A tryptophan, the only one in the binding site, sits at one end of a largely helical surface on the target, a transposase IS200-like domain-containing protein. Variants of a 65-residue minibinder against this surface were each compared with the incumbent, the best design up to that point. All structures and outcomes were predicted by computation, and none was measured experimentally.

Target sequence: MNGTRDFIYIHALWAIKDDQSLLPLSIRKVLFTFIQKEAVANGIQLLAINGPADHVHCLFKLMPFQHVSGIVKQLKETTAEWLNNNKLLQHPFEWDEAFAVYSVSPTTIDKATDYIVKQEQYHATKTLAQELEAFDKMNAHL

Starting binder sequence: SIIAKIIKILLDILKGFGPPAAPLMARVEELAKNLDDQEMLERLVDDMYDFGSRIAEEAMRRNNQ

Predicted structure:
């Protein structure tokens, strides 16, 4: 074989701790661009980043030597520090400790990307709890 | 001011992308000369996010070759 073949795609989701950490739209766009820059700097192959006021969706390609929880933890810690150090919100910012991760088939990457890009539209009528329930149902058949 | 703080943050982010971000850095510097242009700020933030997405796509194509 002529080198390692790696096609592992992860959809990660994490939420704010509580309503004191809600992200206004103007702050979210700057935050997502900051994450894109951090991903480049840290060798994280980020395919999509978006989210509404209370949670973030991240799609990335996982290298075989990387830890999924390590990537998610790094992004959460770095962004919380950045938000707090720049005093962009009225209260100290915190993410919830939990996160969700899902594998994404290479054949469905475009669907996953489109879903993440359209998060504002999806959450016009759906809560985070409803979204998580939908993912739970989808994965319960496996 | 709040807008001046945001402009500094935007420049710091763009510096992290290196030379490809130069056109966007020039636009942030132009906004800094006219701090009351909220619509220019909002469009600039959107364009920065789109730029970040393009950089990620280019890196992915390079790695998948």

In the starting model, binder helix 1 lay along the target helix bearing V30, T33 and K37 and reached target W82. Binder helix 3 ran from target K29, past F32 and Q36, to the strand residues L47 and K61.

## Variant 1: F17N

F17N ranked far lower than the starting design. The phenylalanine, in binder helix 1, had rested against target Q36, K37 and V40, whereas asparagine made no lasting contact. New contacts elsewhere, including binder I2 against target L88, did not compensate. A short polar amide probably could not replace a ring covering valine and the aliphatic parts of glutamine and lysine.

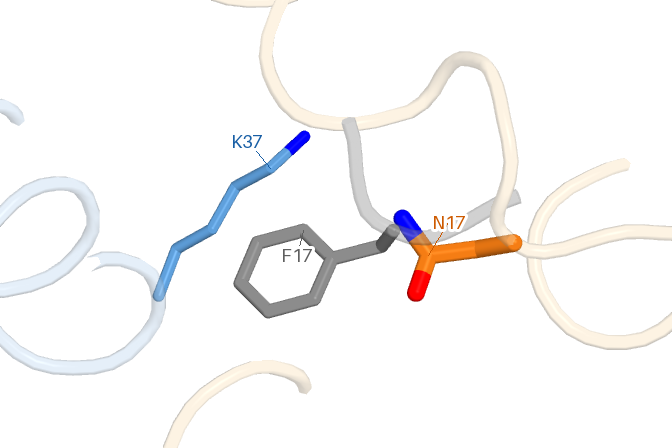
F17N near target K37, with the old binder laid onto the new pose, the old side chain in gray, the new in orange and the target residue in blue. Here and below, any dashes link polar atoms that lie close in one sampled model; a bond that most other predictions lack is treated as absent in the text.

## Variant 2: I9E

The helix 1 mutation I9E was computed to be unfavorable. Isoleucine had packed against target W82, N86 and L88. Glutamate kept W82 and N86 and formed hydrogen bonds to both, but lost L88. The cost of partly burying a charge may have outweighed those bonds.

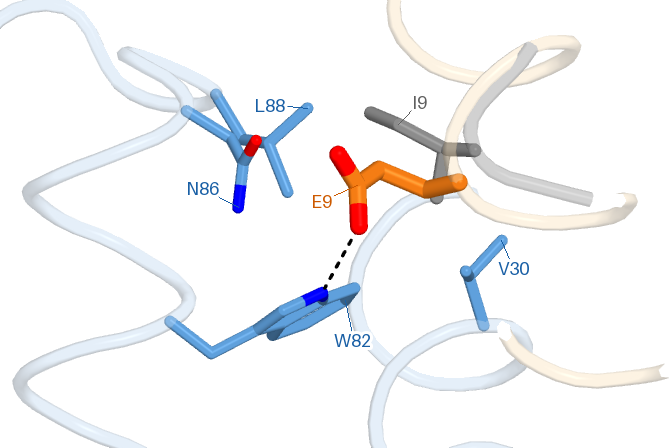
I9E with target V30, W82, N86 and L88.

## Variant 3: M48Y

With M48Y, the design ranked far lower. Methionine in binder helix 3 had lain against target T33. The tyrosine variant could not be placed reliably on the target, so its contacts offered no explanation, although a rigid ring may have fitted poorly where a flexible chain had been.

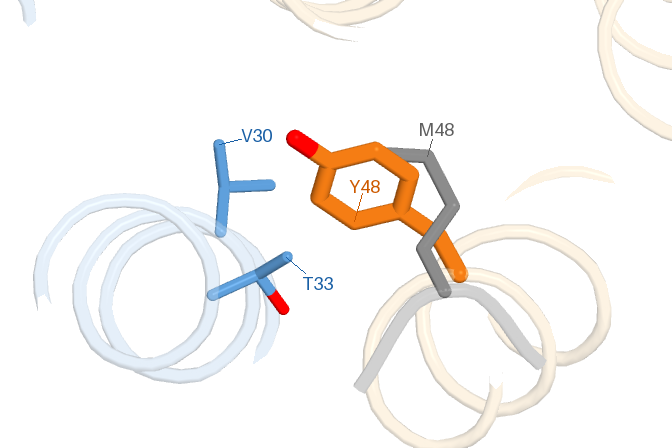
M48Y beside target V30 and T33.

## Variant 4: L10M

L10M ranked higher and became the incumbent. Leucine in helix 1 had packed against target V30, which methionine only grazed, and binder K5 lost its hydrogen bond to the backbone of target N86. These changes did not explain the gain. An unbranched side chain may simply have been easier to accommodate.

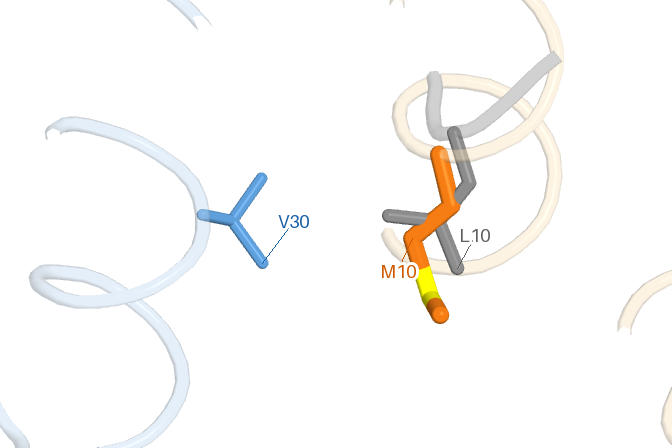
L10M next to target V30.

## Variant 5: S53E

S53E was computed to be strongly unfavorable relative to the new incumbent. Serine in helix 3 had formed a hydrogen bond to target Q36. Glutamate lost that bond and only brushed target Q36 and V117, suggesting that a long, charged side chain suited this spot poorly.

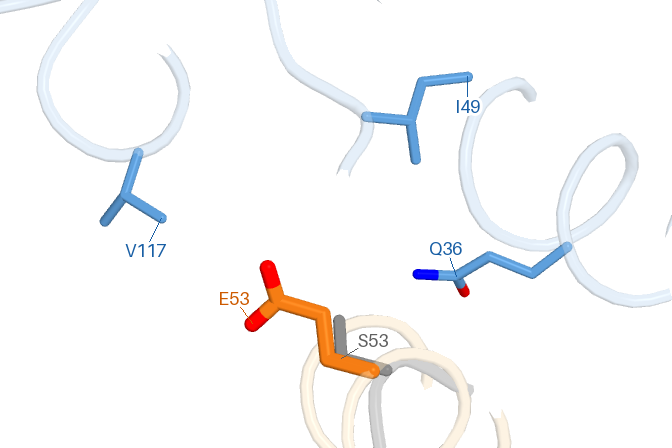
S53E with target Q36, I49 and V117.

## Variant 6: D46P

The D46P variant ranked lower. Aspartate, which formed a salt bridge with target K29 in the starting model, had only marginal contact with it in the incumbent, and proline had no persistent partner. Proline lacks a backbone amide hydrogen and may also have disturbed binder helix 3.

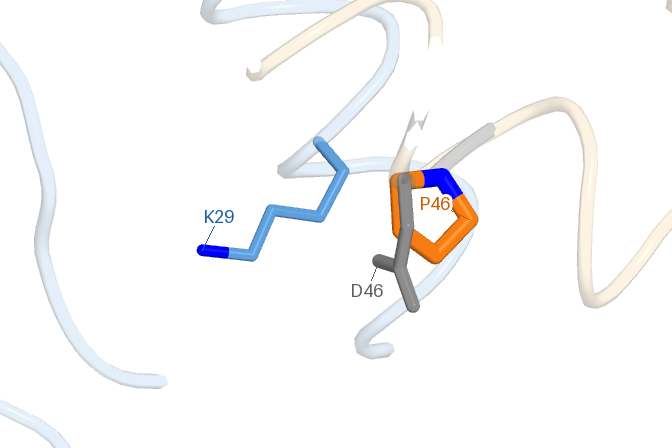
D46P near target K29.

## Variant 7: S53D

A large drop in rank followed S53D. Like serine, aspartate formed a hydrogen bond to target Q36, but other helix 3 contacts shifted. Binder Y49 lost its backbone hydrogen bond with target T33, and binder M60 and N64 both lost target K61. Despite some new contacts, the carboxylate appeared to unsettle the helix on the target.

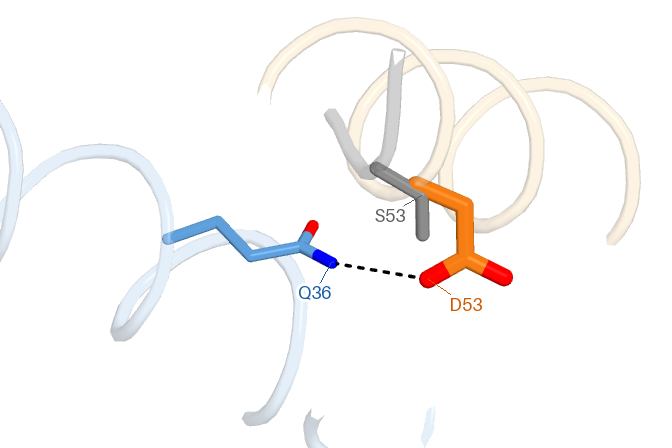
S53D alongside target Q36.

## Variant 8: D46S

D46S was computed to be neutral and was not carried forward. Serine gave up the faint contact with target K29, and binder M60 no longer lay against target K61. The acidic group thus seemed dispensable, which pointed to backbone strain as the likelier cause of the proline result.

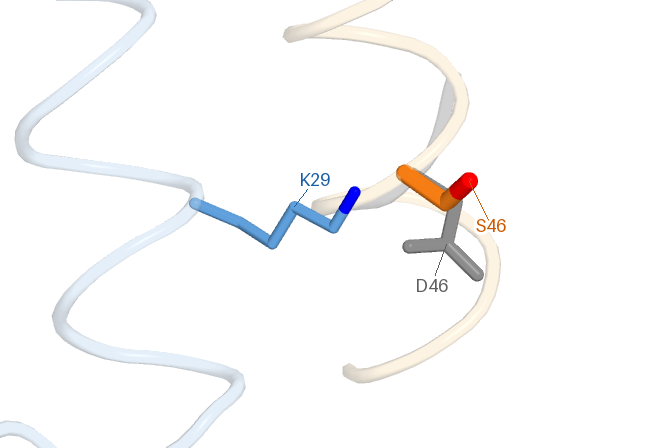
D46S near target K29.

## Variant 9: Y49W

Y49W ranked far below the incumbent. Tyrosine in helix 3 had packed against target K29, F32 and Q36 and formed a hydrogen bond to the backbone of target I49. Tryptophan kept target K29 and F32 and reached N50, but lost both the Q36 packing and that bond. The indole probably could not reproduce the placement of the tyrosine hydroxyl at the target strand.

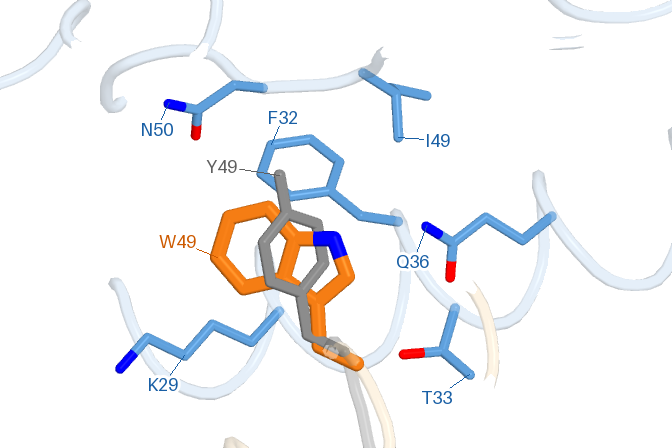
Y49W among target K29, F32, T33, Q36, I49 and N50.

## Variant 10: I2M

I2M left the ranking about the same, and the incumbent stayed. Near the start of helix 1, isoleucine had rested on target L88, which methionine touched only lightly. Binder K5 gained contact with that leucine, possibly offsetting the loss.

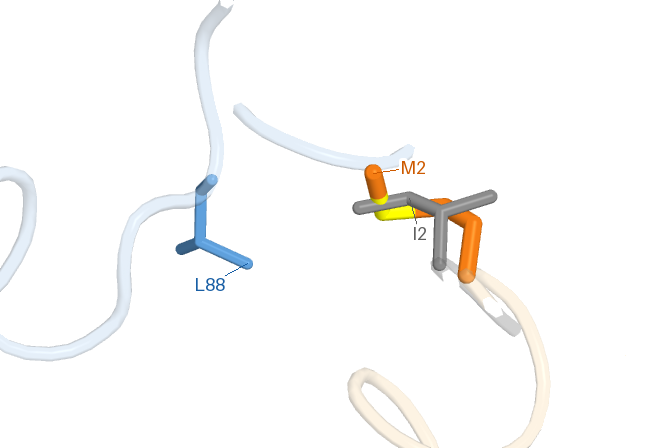
I2M beside target L88.

## Variant 11: M10W

The M10W mutation was computed to be highly unfavorable. Tryptophan engaged target V30 more fully than methionine had, but binder F17, V45 and M60 lost contact with target T33, V30 and K61, respectively. The bulky ring may have propped both binder helices away from the surface, so that more local contact came at the expense of the wider fit.

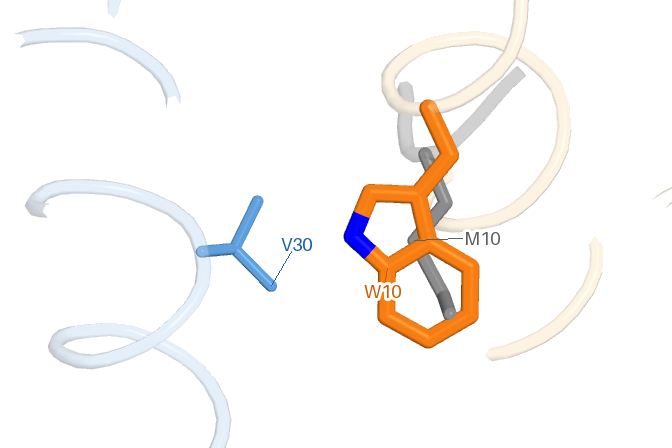
M10W next to target V30.

## Variant 12: S53H

S53H ranked much lower. Histidine preserved the hydrogen bond to target Q36 and added packing against target A48, while binder F17 lost target T33. Glutamate, aspartate and histidine are all larger than serine, so limited room was a plausible common cause. A bond to Q36 was evidently not enough.

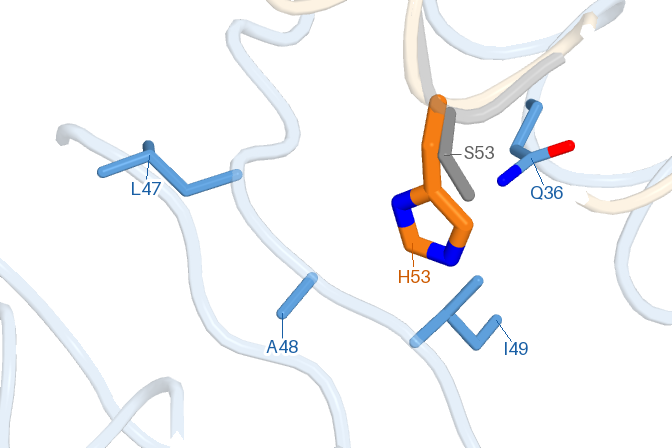
S53H with target Q36, L47, A48 and I49.

## Variant 13: Y49V

Y49V was computed to be very unfavorable. Of the tyrosine's target partners, valine retained only K29, losing F32, Q36 and the hydrogen bonds with T33 and I49. It was presumably too short to reach the strand. Together with Y49W, this suggested that the position needed a ring and a hydroxyl in the geometry of tyrosine.

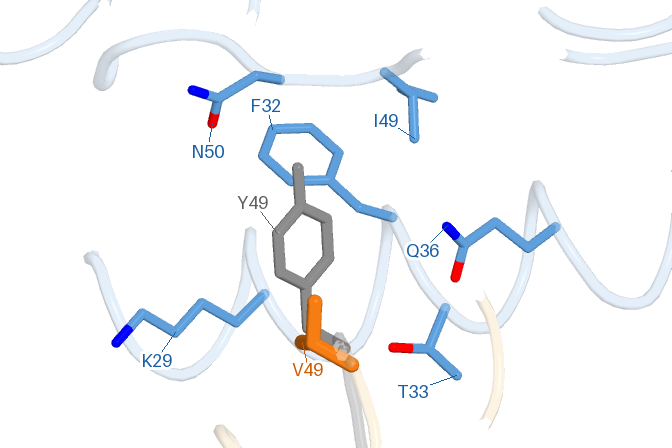
Y49V among target K29, F32, T33, Q36, I49 and N50.

## Variant 14: I9P

I9P was computed to be favorable and joined L10M in the incumbent. Proline kept the packing against target W82 and N86 but not L88, and binder K5 lost its bond to the backbone of target K87. Meanwhile, binder I2 gained contact with target I27, and binder I6 and M10 with target V30. Proline may have adjusted the start of helix 1 toward these nonpolar residues, without introducing a charge as glutamate had.

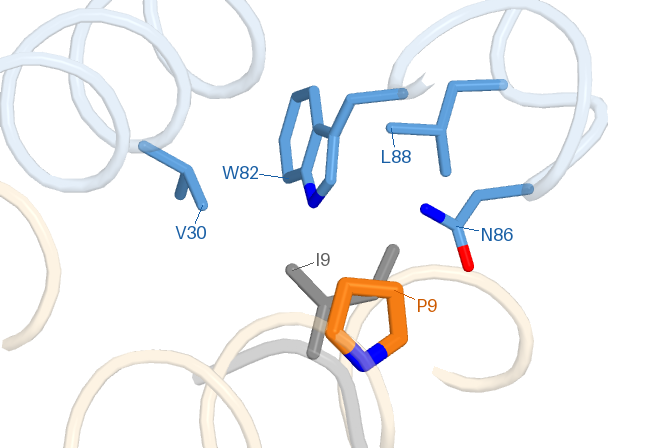
I9P with target V30, W82, N86 and L88.

## Variant 15: I6Y

The I6Y variant ranked about level with the incumbent and was not retained. Isoleucine in helix 1 had contacted target I27, V30 and L88, and tyrosine exchanged L88 for target S26. Binder V45 replaced binder L41 against S26, and binder I2 lost target I27. The packing appeared to be redistributed with no net benefit.

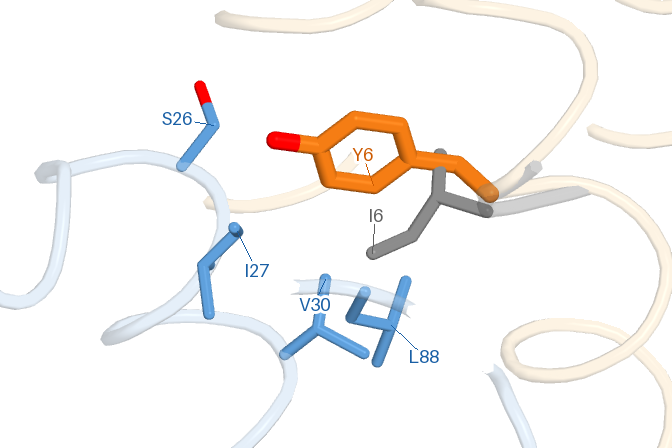
I6Y with target S26, I27, V30 and L88.

## Variant 16: N64Q

N64Q made little difference to the rank, leaving the incumbent in place. Asparagine at the end of helix 3 had formed a hydrogen bond to target K61, while glutamine merely skimmed target Q45 and K61. Binder M60 also lost K61, and binder S53 gained a backbone hydrogen bond with target Q36. The terminal bond probably contributed little.

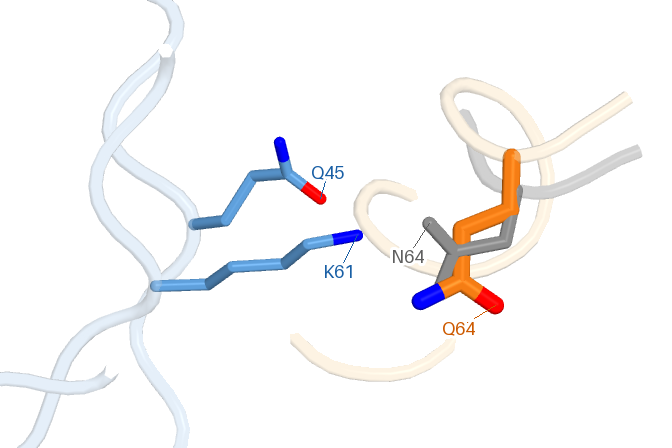
N64Q near target Q45 and K61.

## Final design

The best design carried L10M/I9P and ranked far higher than the start, with a confidently predicted interface.

Final binder sequence: SIIAKIIKPMLDILKGFGPPAAPLMARVEELAKNLDDQEMLERLVDDMYDFGSRIAEEAMRRNNQ

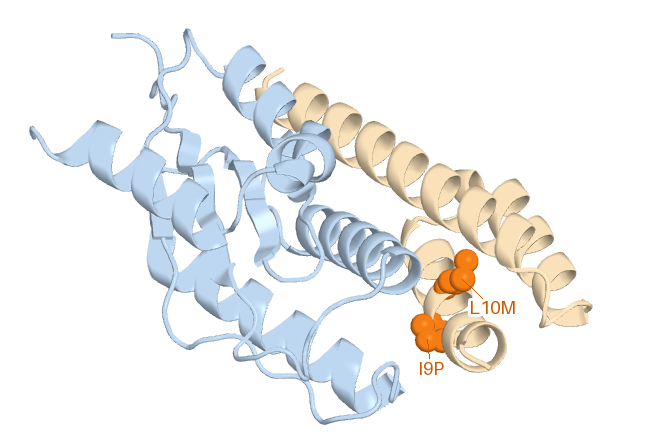
The whole final complex, with the target in pale blue, the binder in pale orange and the side chains changed by L10M/I9P as orange spheres.

## What the predictions favored

The predictions favored two binder helices seated along the target helix spanning K29 to V40. On binder helix 1, F17 supplied an aromatic ring over target T33, Q36 and K37, while I13, which was not varied, covered target T33, F34 and W82. Binder position 9 did best with a compact nonpolar residue against target W82, proline ranking above isoleucine. At binder position 10, flexible methionine was preferred beside target V30.

On binder helix 3, the models favored Y49 for its ring against target F32 and its hydrogen bond to the backbone of target I49. They also preferred the binder's small S53 beside target Q36 and its pliable M48 against target T33. Binder positions 2, 6, 46 and 64 each tolerated a substitution without gain.

The binder changes predicted to be worth avoiding were large rings at positions 10 and 48, an acidic residue at 9, a small polar residue at 17, proline at 46, loss of the tyrosine at 49, and side chains larger than serine at 53.